Researcher: Our target is a MaoC-like domain-containing protein from unclassified Candidatus Rokubacteria: MREPTVRGRYYEDFGVGEEIVSGCRTIGEGTIDLFAGVSGDFSEVHTDAELMKDSEFGERIGHGILALAVMQGLMWQTNYNTGTVTATAGWDKLKFRAPLRAGDTVQAQWVIKDKRVSASRPTLGILVEDCRLVNQRKETILTGEHVLMVRRRPAAT

The starting binder is an antibody Fv: VH: EVQLVESGGGLVQPGGSLRLSCAASGFTVSNAFIHWVRQAPGKGLEWVARIWIRADNIRYADSVKGRFTISADTSKNTAYLQMNSLRAEDTAVYYCAKTDTGYDGLYIDVWGQGTLVTVSS VL: DIQMTQSPSSLSASVGDRVTITCRASQDIYFVIGNKLAWYQQKPGKAPKLLIYWASNLYSGVPSRFSGSGSGTDFTLTISSLQPEDFATYYCQQNKMVPLTFGQGTKVEIK

The predicted pose of the binder on its target:
């Protein structure tokens, strides 16, 4: 097995206050159906279109956790941490602010809020990222803090 | 600022027709539910219809189904209520109202000032 | 259809009084994120004005003397200290499902 090419940035390459913006992705009804199958969450608000037509939502809606998964994928697609990320340590302060709706085009936007070197693993840094997923109507779908462990630049020898 | 302004009310004979307009400003009409709610003189509020054009979601109260048609024109940022086969009991002030589509919305938050429709023989 | 019944149909009270208005839904109006109950104030010749959404949330710019409570089928609007400007008719409304329905109204008269 060959070591993968590092395409992403090391811990030192990020600045506090730096904003990163992903590409866009349109979410179809099929994605909602696939996520119901993957997650096992077949709640009627995601799966019963006839019920939802009369509801306050007017249509069935995507899972909140699907929106989080889509945001994380959009962030990865920028290659900002490809080959340098070691783990997502957590998501904090998650707030779902608008439903993910079929036909919406969404984009991830995030800011490096804080960074520190890991005391227990000094070859790693920790990034805290303020993240949001937005749609074409400028609605915020969700917000949260992504806590990420990232490789530090290898020492020259 | 979000505003809704109704127009097109007036006096009409039973069996006649009238078209109401609801001009929206401060938001895009296709991104919200637009409702019509009416109030007969001295009476309470009655929901009439709603549209969310992006989702092709159109719903009517039974009392107006088949006679009234709600629509929207996104190029003019305006919703409409076409009222046909009007009856005396349709006499009311007609309000336009909106509902946002996010989780912090999903309730009627903004109302127009209303337009009077009088159906009298 | 979900029928909304308000009580009382009218009341009289003095400035500073605590006033309560009740609203009963013919079926449970909880859906997804909460109780789908709103309260409106309407003054003569004016459009309705939102006071409370989701049974208990105070709408922006509404005085804190207004509060809402209840769940499921039984809901209450409370005015903790009635002011002269609170003379109006109050309506509850369910937003769980079409047709959207309003209570018949409660007229509040100030002595």
């Amino acid at each position: 097995m060959r070591e993968p090419t590092v395409r992403g940035r090391y811990y030192e390459d990020f600045g506090v206050g730096e904003e990163i913006v992903s590409g866009c992705r349109t979410i179809g009804e099929g994605t909602i159906d696939l996520f119901a199958g993957v997650s096992g969450d077949f709640s009627e608000v995601h799966t019963d279109a006839e019920l939802m037509k009369d509801s306050e939502f007017g249509e069935r809606i995507g899972h909140g956790i699907l929106a989080l998964a889509v945001m994380q994928g959009l962030m990865w697609q920028t290659n900002y941490n490809t080959g340098t990320v070691t783990a997502t340590a957590g998501w904090d302060k998650l707030k779902f602010r608008a439903p993910l709706r079929a036909g919406d085009t969404v984009q991830a936007q995030w800011v490096i809020k804080d960074k520190r070197v890991s005391a227990s693993r000094p070859t790693l840094g920790i990034l805290v990222e303020d993240c949001r997923l937005v749609n074409q109507r400028k609605e915020t779908i969700l917000t949260g803090e992504h806590v990420l462990m990232v490789r530090r630049r290898p020492a020259a020898t | 600022e979000v505003q809704l302004v109704e127009s097109g009310g007036g006096l009409v004979q039973p069996g006649g027709s009238l078209r109401l307009s609801c001009a929206a400003s401060g938001f895009t009409v296709s991104n919200a539910f637009i409702h019509w709610v009416r109030q007969a003189p001295g009476k309470g509020l009655e929901w009439v219809a709603r549209i969310w054009i992006r989702a092709d979601n159109i719903r009517y109260a039974d009392s107006v189904k088949g006679r009234f048609t709600i629509s929207a024109d996104t190029s003019k940022n305006t919703a409409y209520l076409q009222m046909n086969s009007l009856r005396a009991e349709d006499t009311a002030v007609y309000y336009c109202a909106k509902t946002d589509t996010g989780y912090d919305g999903l309730y009627i938050d903004v109302w127009g000032q209303g337009t009077l429709v009088t159906v009298s023989s | 259809d979900i029928q909304m019944t308000q009580s009382p149909s009218s009341l009289s009270a003095s400035v500073g009084d605590r006033v309560t208005i009740t609203c009963r839904a013919s079926q449970d109006i909880y859906f997804v994120i909460g109780n789908k109950l709103a309260w409106y104030q309407q003054k003569p010749g004016k459009a309705p004005k939102l006071l409370i959404y989701w049974a208990s949330n105070l709408y922006s710019g509404v005085p804190s003397r207004f509060s809402g409570s209840g769940s499921g089928t039984d809901f209450t609007l409370t005015i903790s200290s009635l002011q002269p400007e609170d003379f109006a008719t109050y309506y509850c409304q369910q937003n769980k499902m079409v047709p959207l329905t309003f209570g018949q109204g409660t007229k509040v008269e100030i002595k």

How does it sit?

Modeller: Every structure and outcome here is a computational prediction, not an assay result. Numbering runs sequentially along each chain. Both chains gather around the target's Met52 to Glu59 stretch, where light Phe31, light Val32 and heavy Leu106 meet Phe57. Heavy Tyr103 reaches the target's Phe96 to Pro99 loop, while heavy Arg54 and Thr101 lie near its Arg137 and Glu139. This design is our first template, meaning the best so far.

Researcher: Say we engineer heavy p.Asn57Ser and p.Arg59His into it. Gain, loss, or no real change?

Modeller: A predicted loss. Heavy Asn57 hydrogen-bonds to the target's backbone at Lys53 and Gly58, and heavy Arg59 forms a salt bridge with Asp54. Shorter side chains may not reach, but the variant's placement is too uncertain to tell.

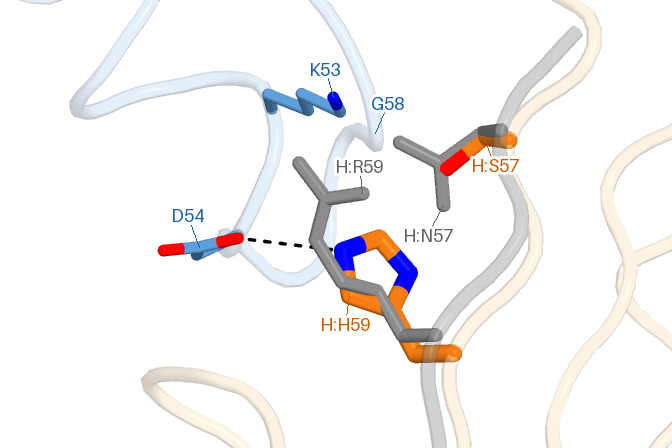
Heavy p.Arg59His and p.Asn57Ser near target Lys53, Asp54 and Gly58, with old side chains gray, new ones orange and target residues blue. In every panel, a dashed line is a polar contact in that particular model; the text counts only contacts that most of the models share.

Researcher: Is the variant with heavy p.Trp52Tyr and light p.Asn95His stronger or weaker?

Modeller: Stronger, by prediction, so it becomes the template. Heavy Trp52 rests against the target's Arg101, whereas tyrosine hydrogen-bonds to Arg101 and Glu59. Light Asn95 only grazes the target's Glu56, while histidine hydrogen-bonds to it. Heavy Asn57 loses its contacts, and the two edits' contributions can't be separated here.

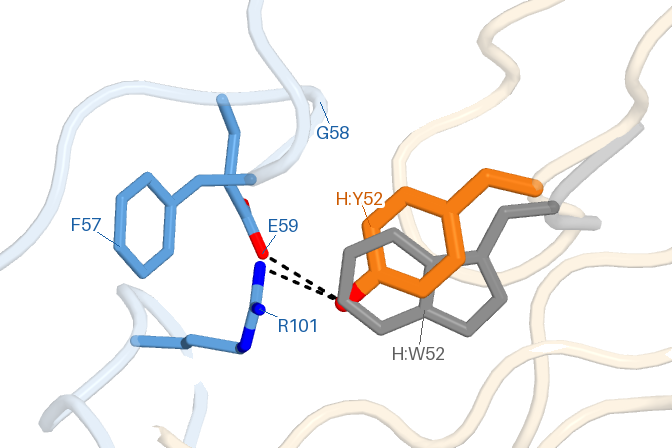
Heavy p.Trp52Tyr beside target Phe57, Gly58, Glu59 and Arg101.

Researcher: I'm tempted to drop the variant with heavy p.Leu106Arg and light p.Val98Trp. Would I miss a better binder?

Modeller: No, predicted binding declines sharply. Heavy Leu106 lies against the target's Glu56 and Phe57, and light Val98 against Asp54, with a backbone hydrogen bond. Added charge or bulk may fit poorly, though no reliable arrangement emerges to show it.

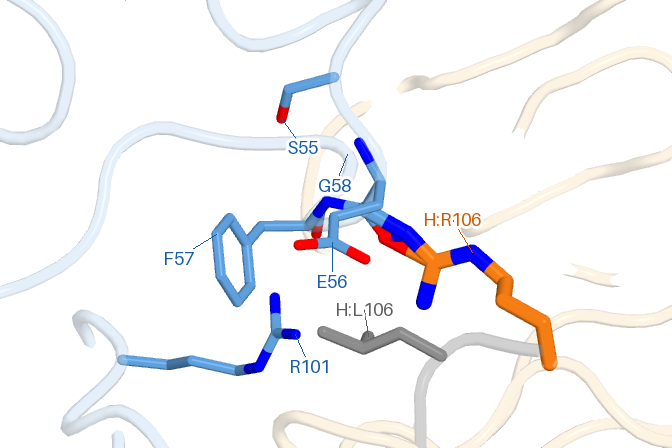
Heavy p.Leu106Arg near target Ser55 to Gly58 and Arg101.

Researcher: Rate light p.Lys36Ser.

Modeller: Beneficial in the prediction, and it joins the template. A salt bridge to the target's Glu56 gives way to a hydrogen bond. Heavy Asn57 regains its backbone bonds, and heavy Gly102 gains one to the target's Glu139. Perhaps the smaller residue lets the loops settle better.

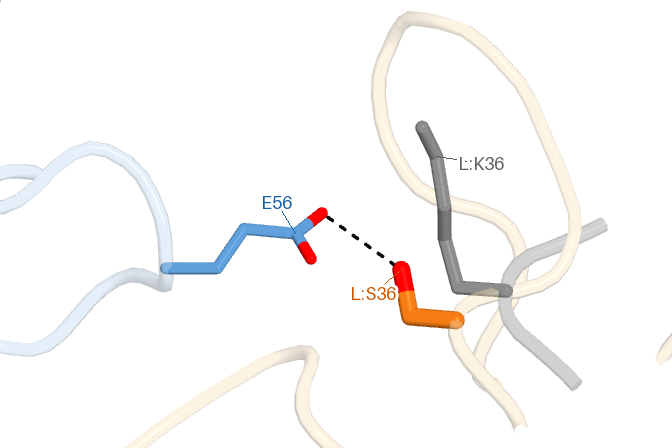
Light p.Lys36Ser beside target Glu56.

Researcher: Is binding impaired by light p.Ile29Val?

Modeller: No, it's predicted to be preserved. Neither residue in this CDR-L1 position makes lasting contact with the target. Heavy Gly102 loses its bond to Glu139, apparently at little cost. The template stays.

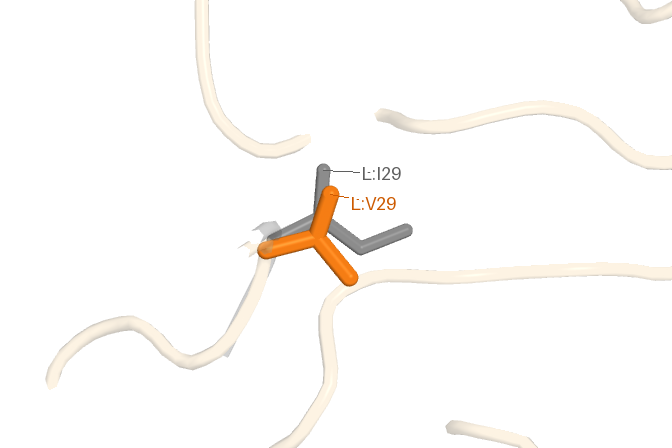
Light p.Ile29Val, with no target residue close enough to draw.

Researcher: Does heavy p.Ile108Phe disrupt association?

Modeller: No, modelled association is promoted, and we carry the edit forward. Neither side chain steadily touches the target, but heavy Thr101, also in CDR-H3, gains packing against the target's Arg101 and a hydrogen bond to Arg137. Phenylalanine may support the loop's shape, though that is only an inference.

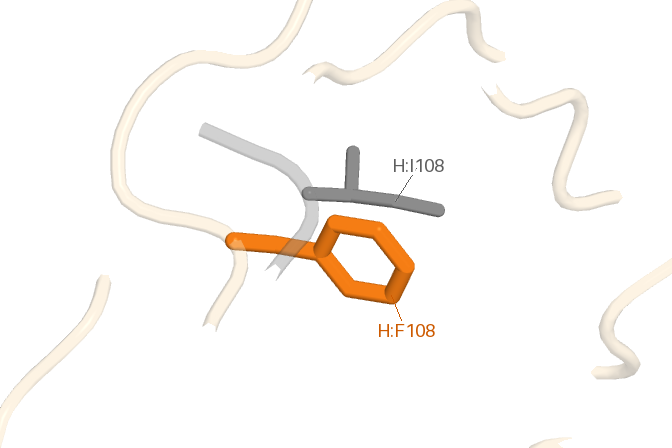
Heavy p.Ile108Phe, with no target residue within drawing range.

Researcher: Suppose we introduce light p.Phe31Val and p.Val32Ser. Gain, loss, or no real change?

Modeller: A large predicted loss. Light Phe31 covers the target's Val45, Met52, Ser55, Glu56 and Phe57, but valine reaches only Glu56. Serine gives up light Val32's contact with Phe57, and light His95 loses its hydrogen bond. Together the edits probably uncover a hydrophobic patch.

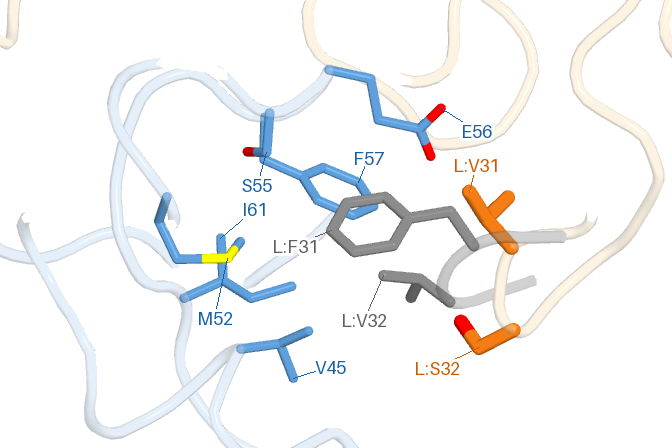
Light p.Phe31Val and p.Val32Ser by target Val45, Met52, Ser55, Glu56, Phe57 and Ile61.

Researcher: Is light p.Lys96Tyr stronger or weaker than the template?

Modeller: Weaker, as computed. Both residues make the same backbone hydrogen bond to the target's Glu56. Heavy Tyr52 loses its bond to Glu59, but the local contacts don't explain the decline.

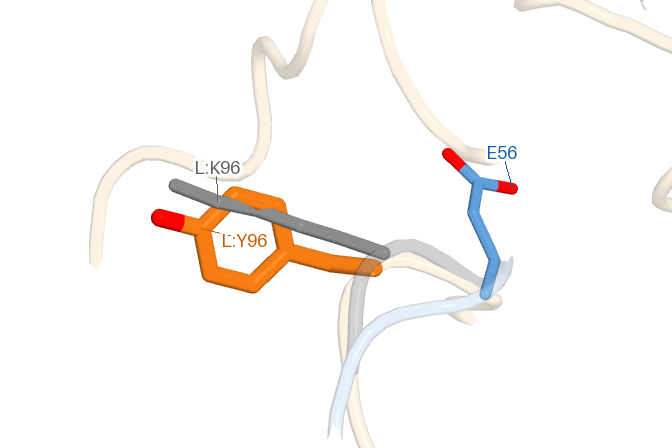
Light p.Lys96Tyr next to target Glu56.

Researcher: Would leaving out heavy p.Thr101Arg mean missing a better binder?

Modeller: No, expected binding falls steeply. Threonine hydrogen-bonds to the target's Arg137 and Glu139. Arginine loses both bonds and brings positive charge close to the target's Arg101 and Arg137, so repulsion probably adds to the cost.

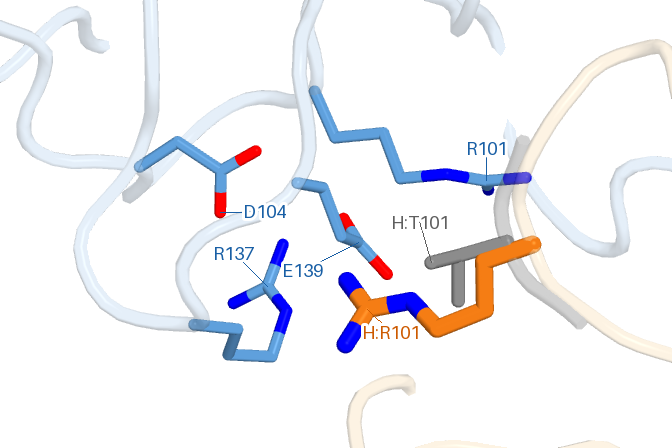
Heavy p.Thr101Arg among target Arg101, Asp104, Arg137 and Glu139.

Researcher: How do heavy p.Arg54Glu and light p.Ser36Asn rate together?

Modeller: Very harmful, the prediction says. Heavy Arg54 pairs with the target's Asp104 and leans on Arg137 despite their like charges. Glutamate forms a salt bridge with Arg137 but gives up that packing and the Asp104 pairing. Light Asn36 still bonds to Glu56. The heavy edit may matter more, but it isn't isolated.

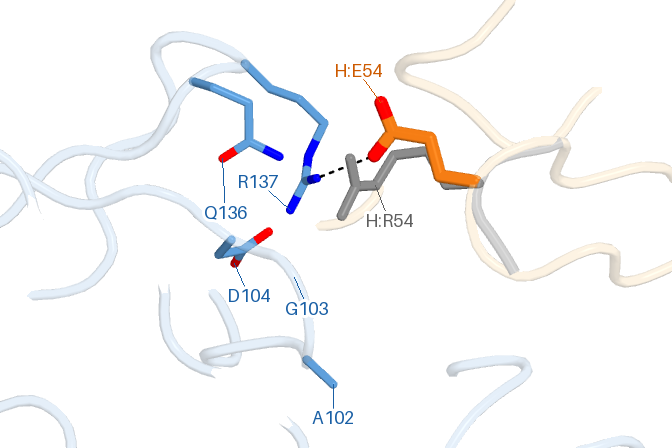
Heavy p.Arg54Glu near target Ala102, Gly103, Asp104, Gln136 and Arg137.

Researcher: Does heavy p.Tyr103Ala impair binding?

Modeller: Yes, severely in the model. Tyrosine lies against the target's Phe57 and Phe96 through Pro99. Alanine keeps the backbone bond to Arg97 and still touches Arg97 and Ala98, but loses Phe57, Phe96 and Pro99. The ring's packing against those nonpolar residues seems essential.

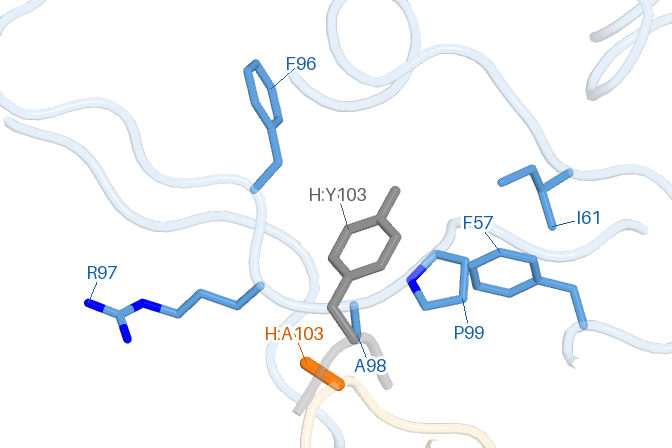
Heavy p.Tyr103Ala by target Phe57, Ile61 and Phe96 to Pro99.

Researcher: Is association disrupted by the reversion heavy p.Tyr52Trp?

Modeller: No, predicted association is essentially unaffected, so tyrosine stays. Tryptophan trades the hydrogen bond to the target's Glu59 for packing against Arg101. Either aromatic residue serves, which suggests light His95 mattered more in the earlier pair, although the template has since changed.

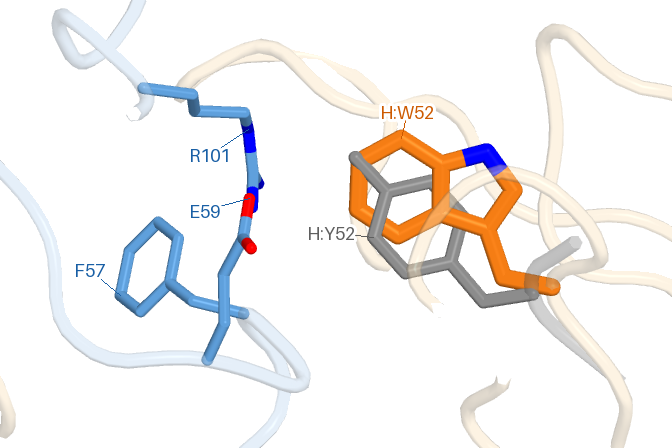
Heavy p.Tyr52Trp near target Phe57, Glu59 and Arg101.

Researcher: Say we combine heavy p.Ile53Leu and light p.His95Asn. What happens to binding?

Modeller: A predicted loss. Heavy position 53 has no stable target contact either way. Light Asn95 only brushes the target's Glu56, giving up histidine's hydrogen bond, and heavy Tyr52 loses its bond to Glu59. That fits a useful role for histidine, though leucine could contribute to the decline.

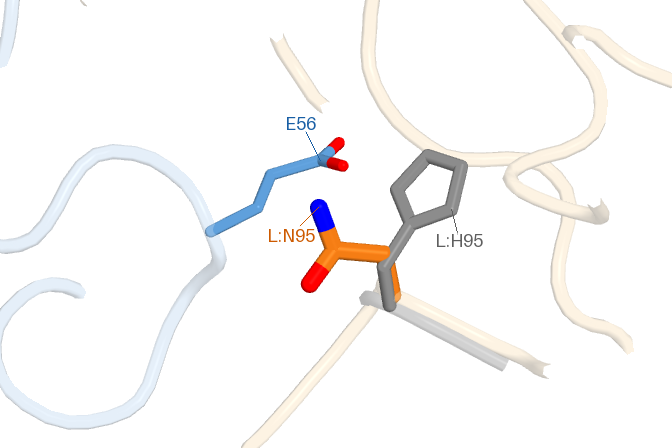
Light p.His95Asn beside target Glu56.

Researcher: Is the light p.Met97Phe variant stronger or weaker?

Modeller: Neither, it's modelled about on par, and methionine stays. Both side chains rest against the target's Leu51, Asp54 and Ser55, so this CDR-L3 position seems to accept either hydrophobic shape.

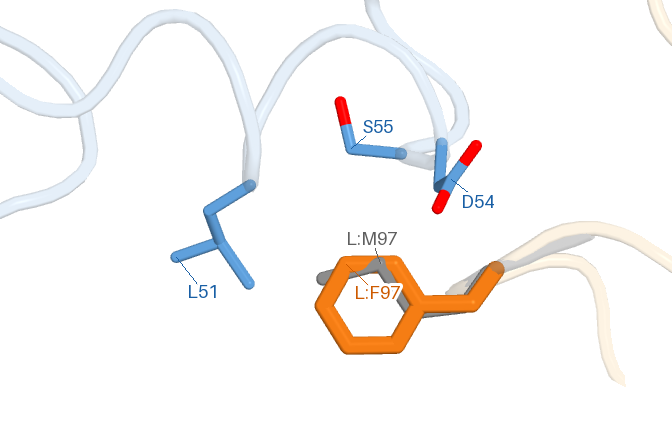
Light p.Met97Phe against target Leu51, Asp54 and Ser55.

Researcher: If I drop heavy p.Ala55His, do I miss a better binder?

Modeller: No, it's expected to bind about the same, and the template stands. Histidine keeps alanine's contact with the target's Glu59 and adds a hydrogen bond, while heavy Arg54 gains bonds to Glu59 and Ala102. These may merely repay the cost of displacing water.

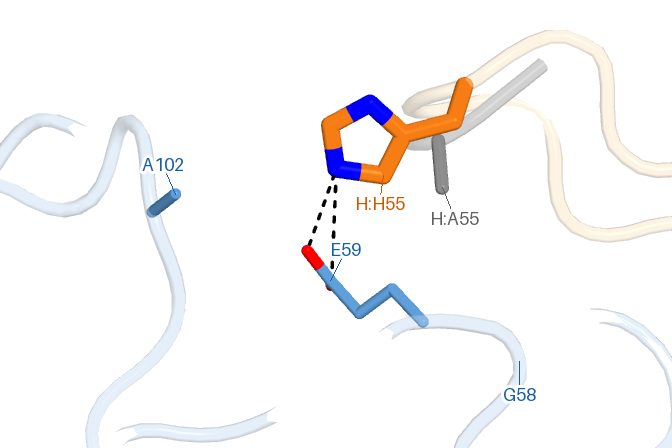
Heavy p.Ala55His near target Gly58, Glu59 and Ala102.

Researcher: Rate heavy p.Tyr103Val with light p.His95Lys.

Modeller: Strongly harmful, by prediction. Valine touches only the target's Arg97 and Ala98, losing the ring's other contacts and the backbone bond. Lysine hardly reaches Glu56 despite their opposite charges. The alanine variant suggests that losing the ring could suffice, but lysine's share is unknown.

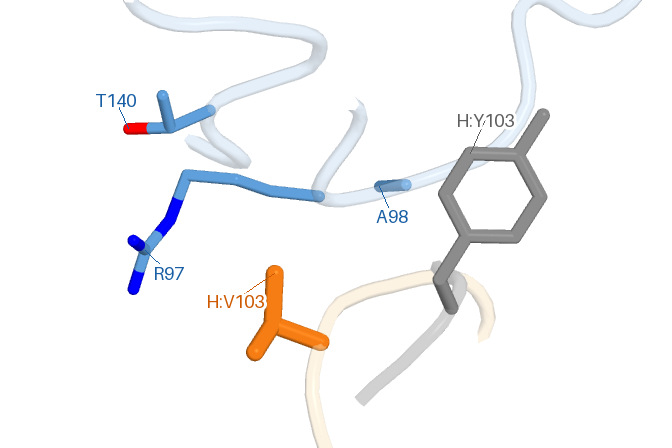
Heavy p.Tyr103Val by target Arg97, Ala98 and Thr140, with the old binder overlaid on the new pose.

Researcher: Which design comes out best?

Modeller: The one with heavy p.Trp52Tyr and p.Ile108Phe plus light p.Lys36Ser and p.Asn95His. Its predicted binding is far better than the start's, with moderate confidence in the interface. Its sequence is: VH: EVQLVESGGGLVQPGGSLRLSCAASGFTVSNAFIHWVRQAPGKGLEWVARIYIRADNIRYADSVKGRFTISADTSKNTAYLQMNSLRAEDTAVYYCAKTDTGYDGLYFDVWGQGTLVTVSS VL: DIQMTQSPSSLSASVGDRVTITCRASQDIYFVIGNSLAWYQQKPGKAPKLLIYWASNLYSGVPSRFSGSGSGTDFTLTISSLQPEDFATYYCQQHKMVPLTFGQGTKVEIK

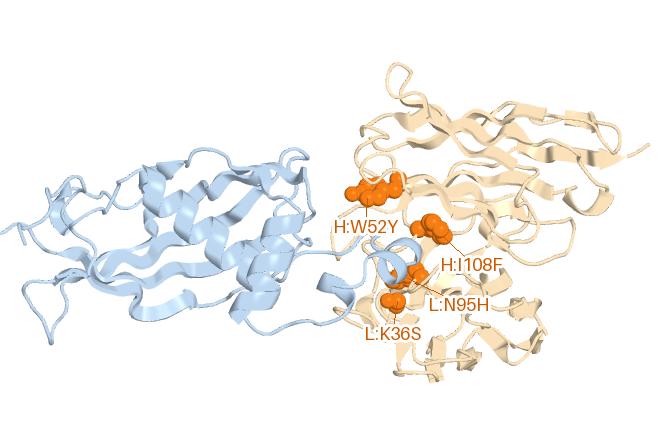
The final complex, with target pale blue, binder pale orange and side chains changed from the start as orange spheres.

Researcher: So what does this target want from a binder?

Modeller: The predictions favor hydrophobic cover around the target's Phe57: aromatic rings at heavy 103 and light 31, backed by heavy Leu106 and light Val32. At the target's Glu56 they favor hydrogen bonds from light Ser36 and probably His95 over a lysine. Small, polar heavy Thr101 suits the target's Arg137 and Glu139, and heavy Phe108 seems to help indirectly.

They also support keeping light Lys96 and, less certainly because these changed only in pairs, heavy Arg54, Asn57 and Arg59 and light Val98. Heavy 52 and 55 and light 29 and 97 allow some latitude. Above all, the predictions argue against shrinking the aromatic anchors or putting arginine at heavy 101, between the target's own arginines.